Engineer: The target is a RelE/ParE family toxin from a Flavobacteriaceae type II toxin-antitoxin system: MEYQIQVAKEAEKDLSIAICHYKISGLEREFIEDFLYQISYLKSNPHLFQIRYRNVRKLHFNVFNYSIHYLIKGNIVYILRILSHRQEYLNKPNALKK

The starting design is an 87-residue minibinder: MVSIILRLLAELIFEEVKGKKGSKVTVSIMILLWNAFDDDEKEQLFELLGESLNKEELIKAVDFLAKQDKKSSKFTDKFYKRIKKEQ

The two are predicted to dock like this:
Amino acid sequence: MEYQIQVAKEAEKDLSIAICHYKISGLEREFIEDFLYQISYLKSNPHLFQIRYRNVRKLHFNVFNYSIHYLIKGNIVYILRILSHRQEYLNKPNALKK
Amino acid sequence: MVSIILRLLAELIFEEVKGKKGSKVTVSIMILLWNAFDDDEKEQLFELLGESLNKEELIKAVDFLAKQDKKSSKFTDKFYKRIKKEQ
Repeated sequence: MEYQIQVAKEAEKDLSIAICHYKISGLEREFIEDFLYQISYLKSNPHLFQIRYRNVRKLHFNVFNYSIHYLIKGNIVYILRILSHRQEYLNKPNALKK
Repeated sequence: MVSIILRLLAELIFEEVKGKKGSKVTVSIMILLWNAFDDDEKEQLFELLGESLNKEELIKAVDFLAKQDKKSSKFTDKFYKRIKKEQ
């Protein structure tokens, strides 16, 4: 079953910031590749990863210390945030920081 | 409006076609996404590629994608016909 991917405005901003960051060190291409690899996986296998909070699931990048935060409704995968490990810590409610 | 996913994929294909050597990882990602895209997504990708690539380059892009699908794809044949009709 193939899923449709929708990227939230917040996630588009997250992605743009990350790409811009990695341009400084010349790694933006590799970052884009990692992101797109994860997207290809989510189109086929979005249910394989644990629900972390309020139906939000998390898929970690292969190379970069980033994760895609997403949820599933029907045949649509909604990409909510794309955050580094440090950004996740700063954005978590206190109850989830454990 | 074309999704950021399609724009980023098109960027990788642009680089491959223009001779900037892609890694085996890059090629694998292109194959995985191409095979996972529905017909509408494939149409959008082709439109996006056509905005920046000349006729010769577009043929190279379609050749690359057709090579990934061993079965004769009605979709790539459609693209070849559209390129041929352009002057």

How does it sit?

Analyst: Every structure and effect on binding here is a computed prediction, not a measurement. On the binder's first helix, I4, I5, L8 and L12 cover a hydrophobic target surface that includes V7, L15, I32 and F35. On its second, I29, L32 and L33 lie along target L36, Y37 and S40. Binder E15 and E41 form salt bridges with target R29 and K43.

Engineer: Take E11D, K21D and E41F. Binder E11 grazes target I32, binder K21 grazes target R29, and binder E41 pairs with target K43. How would this mutant fare?

Analyst: Likely far worse than the start, with no reliable placement. Phenylalanine cannot keep the salt bridge, but the blame could lie with any of the substitutions.

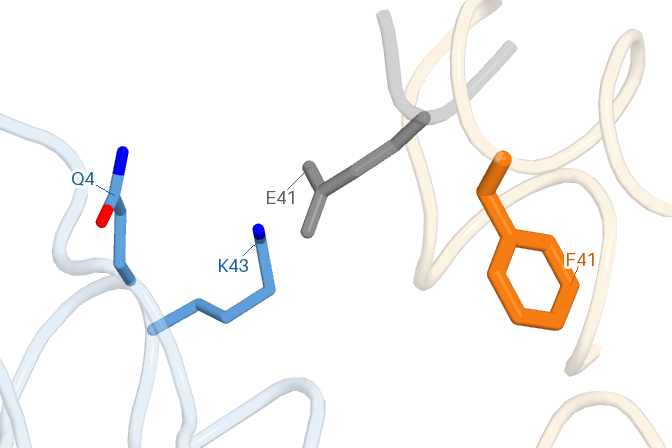
E41F near target Q4 and K43, with the old side chain gray, the new one orange and target residues blue. These views use one predicted model apiece and draw its polar contacts as dashes; the text follows the consensus of the predictions, so the two can differ.

Engineer: How about I4Y, L12H and L32Q? The old residues touch target V7 and L15, I32 and E33, and Y37, respectively.

Analyst: It fares much worse in the prediction, and its position is uncertain. Making several hydrophobic contacts more polar at once probably undermines the packing.

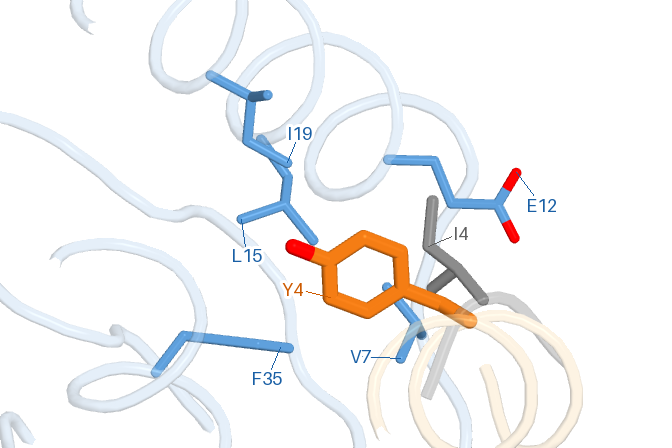
I4Y, superposed on the parent's pose, near target V7, L15 and F35.

Engineer: Binder I5 rests against the target's I5, V7, F35 and I39. Does binding rise after I5V?

Analyst: Yes, predicted binding rises, and this becomes the parent sequence, the best so far, on which further mutants build. Valine keeps target F35 and I39, and binder K20 gains a backbone hydrogen bond to target R29. A smaller branched side chain may let the helix settle more comfortably.

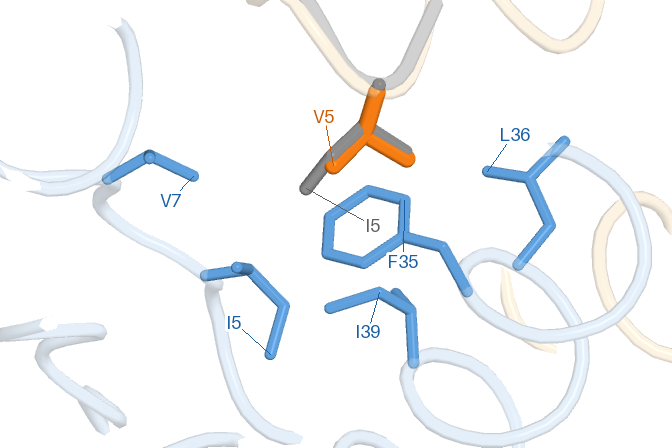
I5V beside target I5, V7, F35 and I39.

Engineer: Binder L12 now contacts target I32, E33 and L36. Is binding worse or better with L12V?

Analyst: Far worse, as modelled, with no dependable pose. In this parent sequence, leucine's extra reach may be needed.

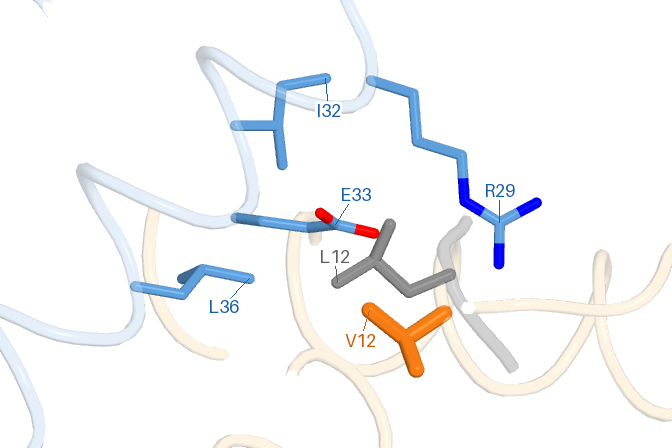
L12V, superposed on the parent's pose, near target I32, E33 and L36.

Engineer: Binder S23 skims target E33, while binder F37 and E41 both meet target K43. Do S23R, F37N and E41W reduce affinity?

Analyst: Yes, predicted affinity drops steeply, and the binder finds no clear seat. Removing both the ring and the acid around that lysine is a plausible cause.

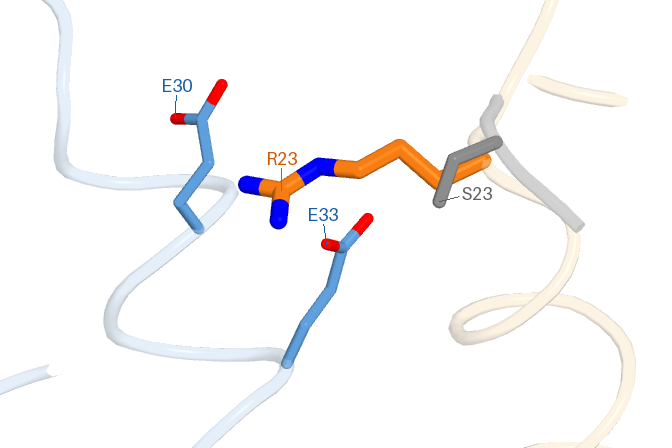
S23R, superposed on the parent's pose, near target E30 and E33.

Engineer: Which way does binding move with I4K, V5L, A36V and E41D? Binder I4 touches target V7 and E12, binder V5 touches target F35 and I39, and the other two meet target K43.

Analyst: Sharply downward in the prediction, leaving no trustworthy contacts. Lysine may suit target V7 poorly, and aspartate may fall short of K43, but neither is tested alone.

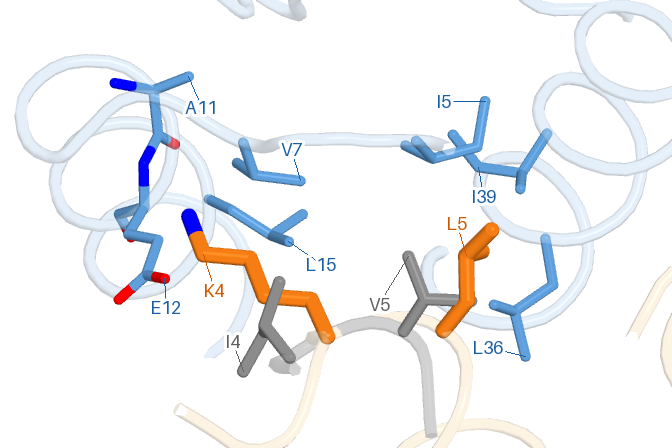
V5L and I4K, superposed on the parent's pose, near target V7, E12 and I39.

Engineer: Binder L8 nestles among target I19, I32, F35 and L36. Binder L12 adjoins it, and binder E41 pairs with target K43. How would L8F, L12K and E41H fare?

Analyst: Likely far worse than the parent sequence, with the docking unresolved. A rigid ring and a charge may fit this hydrophobic patch badly, and the acid facing K43 is gone too.

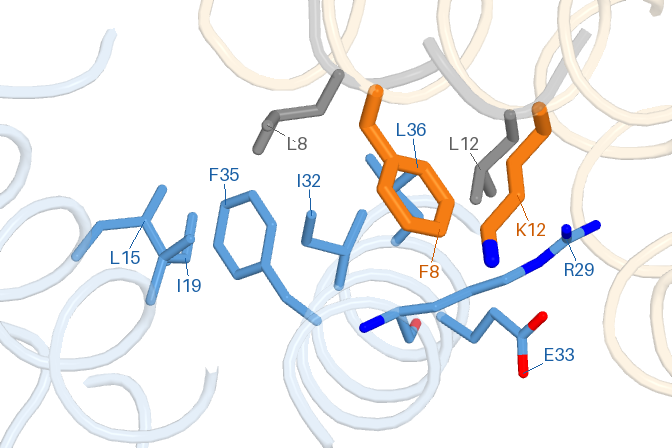
L8F and L12K, superposed on the parent's pose, near target I32, F35 and L36.

Engineer: Describe I29W, L33I and F37W. Binder I29 lies on target E33, L36 and Y37, binder L33 on target L36, I39 and S40, and binder F37 on target K43.

Analyst: The mutant is predicted to fare much worse and has no convincing pose. The tryptophans may be too bulky for these closely apposed helices.

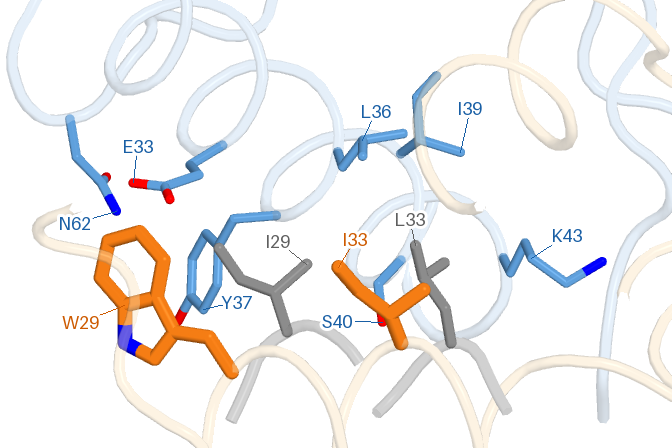
I29W and L33I near target L36, Y37 and S40.

Engineer: Binder E16 currently forms a salt bridge with target R29, binder V25 has no regular partner, and binder L32 leans on target Y37. Does binding rise after E16T, V25K and L32A?

Analyst: Yes, it is expected to rise, and all three enter the parent sequence. Binder T16 only brushes target R29, A32 brushes target S40, and K25 stays free. Binder K20 loses its backbone bond. These thinner contacts don't explain the gain.

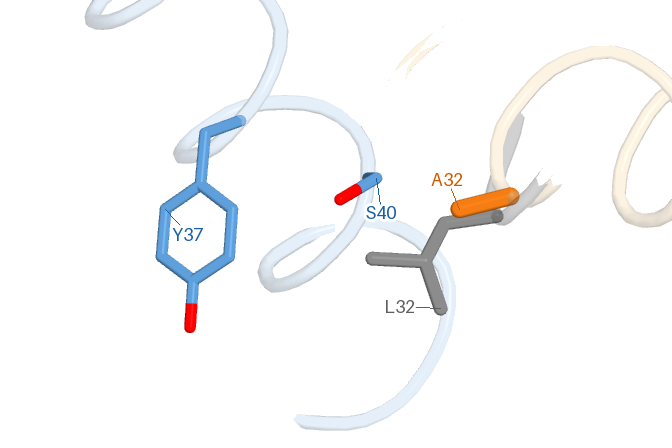
L32A near target Y37 and S40.

Engineer: Is binding worse or better with L8I, E11M and I29V? Binder L8 spans target L15, I19, I32, F35 and L36, binder E11 grazes target I32, and binder I29 meets target E33, L36 and Y37.

Analyst: Worse, by prediction. Isoleucine gives up target I19 and F35, valine gives up target E33, and methionine still only grazes. Binder L12 also loses target L36. Branching near the backbone may keep isoleucine from filling leucine's space.

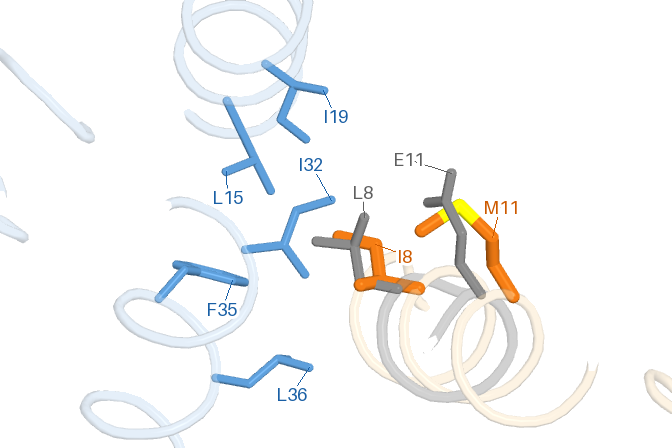
L8I and E11M near target I19, I32 and F35.

Engineer: Binder L9 is at the edge of target L36, binder E15 pairs with target R29, and binder L33 covers target L36 and S40. Do L9V, E15L and L33S reduce affinity?

Analyst: Yes, modelled affinity decreases. Valine sits closer against target L36, and leucine keeps packing and a backbone hydrogen bond with target R29, but that salt bridge goes and serine holds nothing. Binder V5 loses target F35, and binder A36 and E41 lose target K43, suggesting wider loosening.

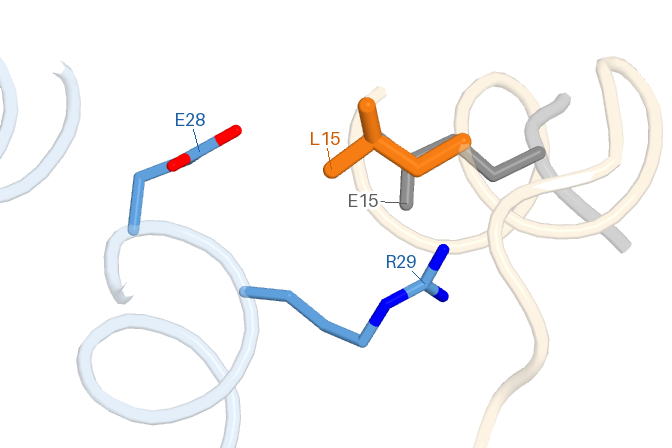
E15L near target E28 and R29.

Engineer: Which direction does binding take with E41M alone, replacing the acid paired with target K43?

Analyst: Downward, the prediction says. Methionine scarcely reaches the lysine, and a salt bridge from binder R7 to target E12 also disappears. As the only substitution, it suggests that the negative charge matters here.

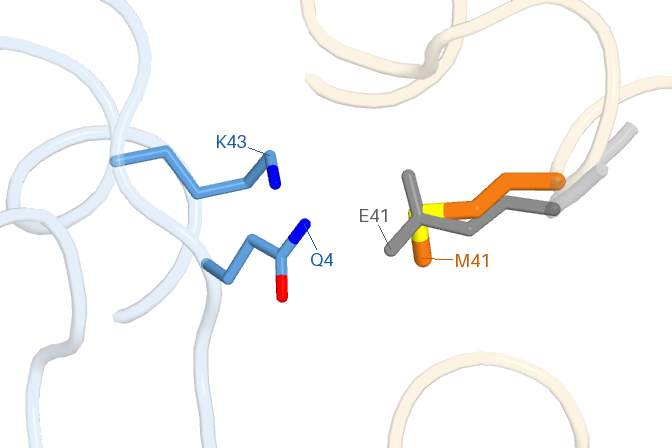
E41M near target Q4 and K43.

Engineer: How would L9F, E11L, L12V and D77N fare? Binder L9 and E11 skim target L36 and I32, binder L12 touches target R29, I32, E33 and L36, and binder D77 has no partner.

Analyst: Likely better, and all four are carried forward. Binder F9 and L11 remain marginal, N77 stays free, V12 keeps only target E33, and binder S23 gains a hydrogen bond to that glutamate. L12V alone was strongly unfavorable earlier, so its effect seems to depend on context. Larger hydrophobic neighbors may compensate, though the contacts don't show it.

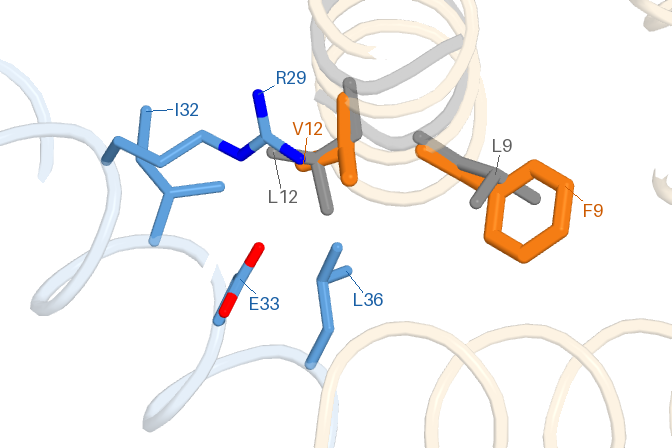
L12V and L9F near target I32, E33 and L36.

Engineer: Describe L8I, E15D and A32M. Binder L8 sits among target L15, I19, I32 and F35, binder E15 lies along and pairs with target R29, and binder A32 brushes target S40.

Analyst: It fares worse in the model. Aspartate keeps the salt bridge without the packing, and methionine reaches target Y37. Isoleucine picks up target L36 but again misses I19, a possible shared cause for both L8I mutants.

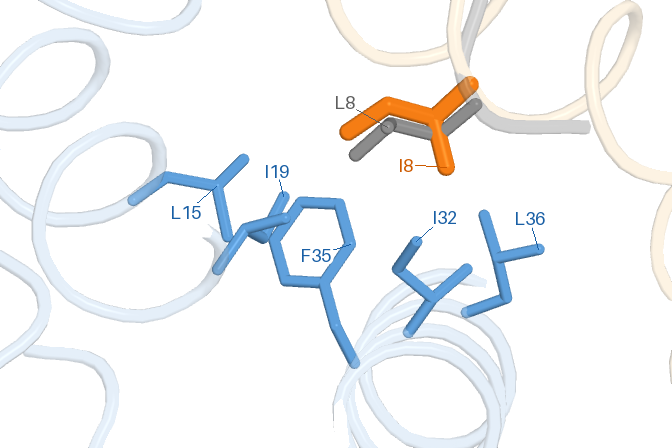
L8I among target L15, I19, I32, F35 and L36.

Engineer: Does binding rise after F14Y, I29V and S72G? Only binder I29 has steady contacts, with target E33, L36 and Y37.

Analyst: Yes, predicted binding rises, making this the parent sequence. Valine keeps those partners, the other two stay off the target, and binder V12 gains target R29. Valine seems sufficient at 29, though the credit can't be assigned.

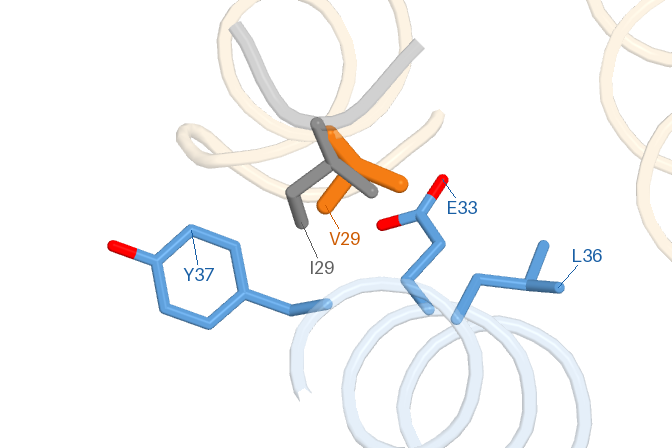
I29V against target E33, L36 and Y37.

Engineer: Is binding worse or better with I4K, V5T and S23G? Binder I4 touches target V7 and E12, binder V5 touches target F35 and I39, and binder S23 hydrogen-bonds to target E33.

Analyst: Much worse, as computed, with no credible arrangement. Threonine is about valine's size but brings a hydroxyl to a hydrophobic surface, lysine adds a charge, and glycine removes a hydrogen-bonding side chain. Any could contribute.

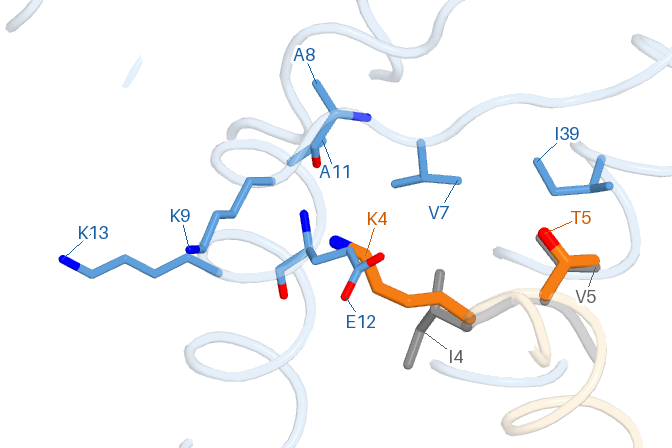
V5T and I4K, superposed on the parent's pose, near target V7, E12 and I39.

Engineer: Binder L48, V62 and Q68 make no lasting target contact. Do L48V, V62L and Q68N reduce affinity?

Analyst: No, predicted affinity increases, and the parent sequence takes all three. None touches the target. Binder A36 gains target S40, while binder R7 loses a salt bridge to target E12 and binder S23 its backbone bond to target E33. The binder's own helices may repack, but the contacts leave the gain unexplained.

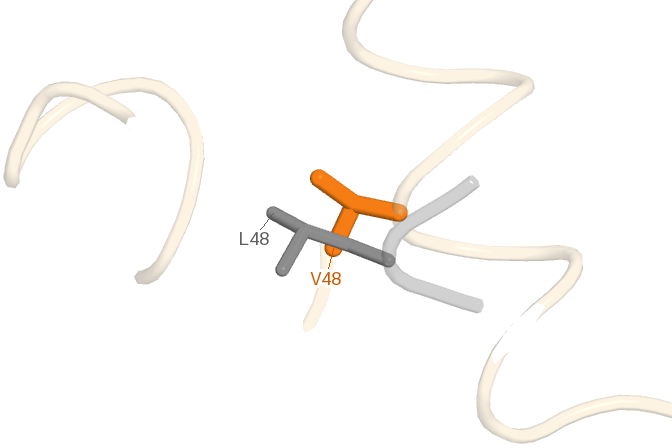
L48V, with no target residue close enough to draw.

Engineer: Binder S28, E56 and F75 also lack steady target partners. Which way does binding move with S28K, E56K and F75G?

Analyst: No real change is predicted, so the parent sequence stays. Binder K28 lies against target Y37, and the others remain clear of the target. An added contact need not bring a benefit.

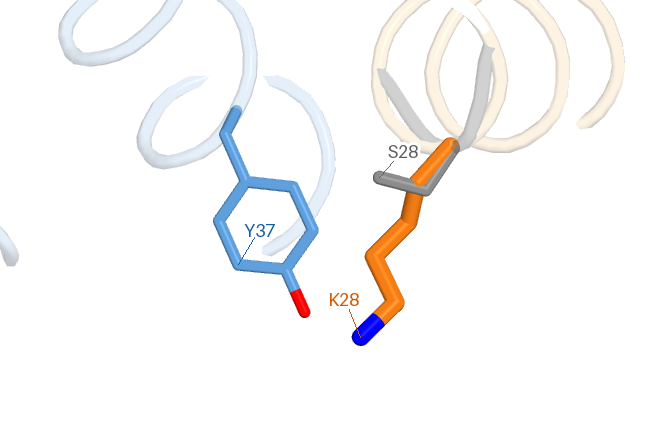
S28K beside target Y37.

Engineer: Binder V12 rests on target R29, binder K21 grazes it, and binder T26 touches and hydrogen-bonds to target E33. How would V12D, K21E and T26N fare?

Analyst: Likely far worse, and the pose changes. Neither new acid engages the target, and binder N26 instead lies against and hydrogen-bonds to target K43. Aspartate near target E33 may be repelled, though that isn't isolated.

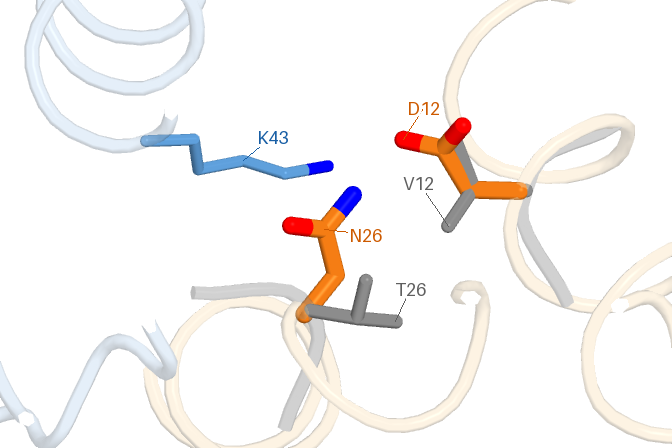
T26N and V12D, with parent and mutant superposed, and target K43 drawn.

Engineer: Which design is best overall?

Analyst: The parent sequence completed by L48V, V62L and Q68N. Its predicted binding is far better than the start's, with a confidently modelled interface: MVSIVLRLFALVIYETVKGKKGSKKTVSVMIALWNAFDDDEKEQLFEVLGESLNKEELIKALDFLAKNDKKGSKFTNKFYKRIKKEQ

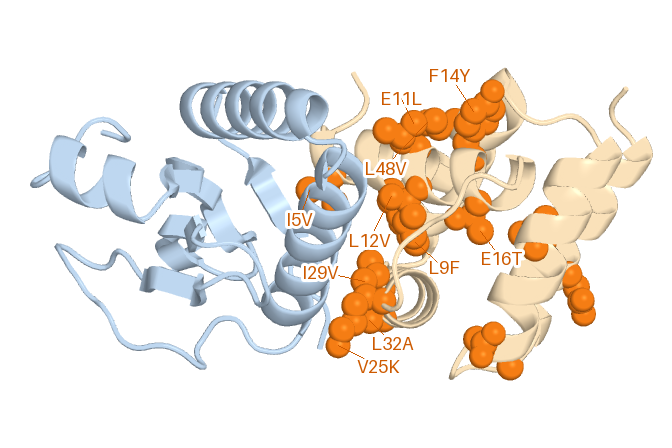
The final complex, target pale blue and binder pale orange, with side chains that differ from the start as orange spheres.

Engineer: What does this target want from a binder?

Analyst: The predictions favor aliphatic side chains of modest size at the center. Binder I4 covers target V7, V5 meets target F35 and I39, and L8 fills the patch around target L15, I19 and I32. Binder V29 and L33 flank target L36, while A32 and A36 sit against target Y37 and S40. Position 12 takes leucine or, in the right context, valine.

Around that center, they favor glutamates at binder 15 and 41 for target R29 and K43, with binder F37 against that lysine. Binder T16 hydrogen-bonds to target R29, S23 and T26 to target E33, and D38 to target Q4.

They disfavor removing the acid at binder 41, and mutants carrying isoleucine at 8, polar or charged residues at 4, 5, 12 or 33, or tryptophans at 29 and 37. Most of those warnings come from combined substitutions, so they are less certain than the single-substitution evidence for valine at 5 and glutamate at 41.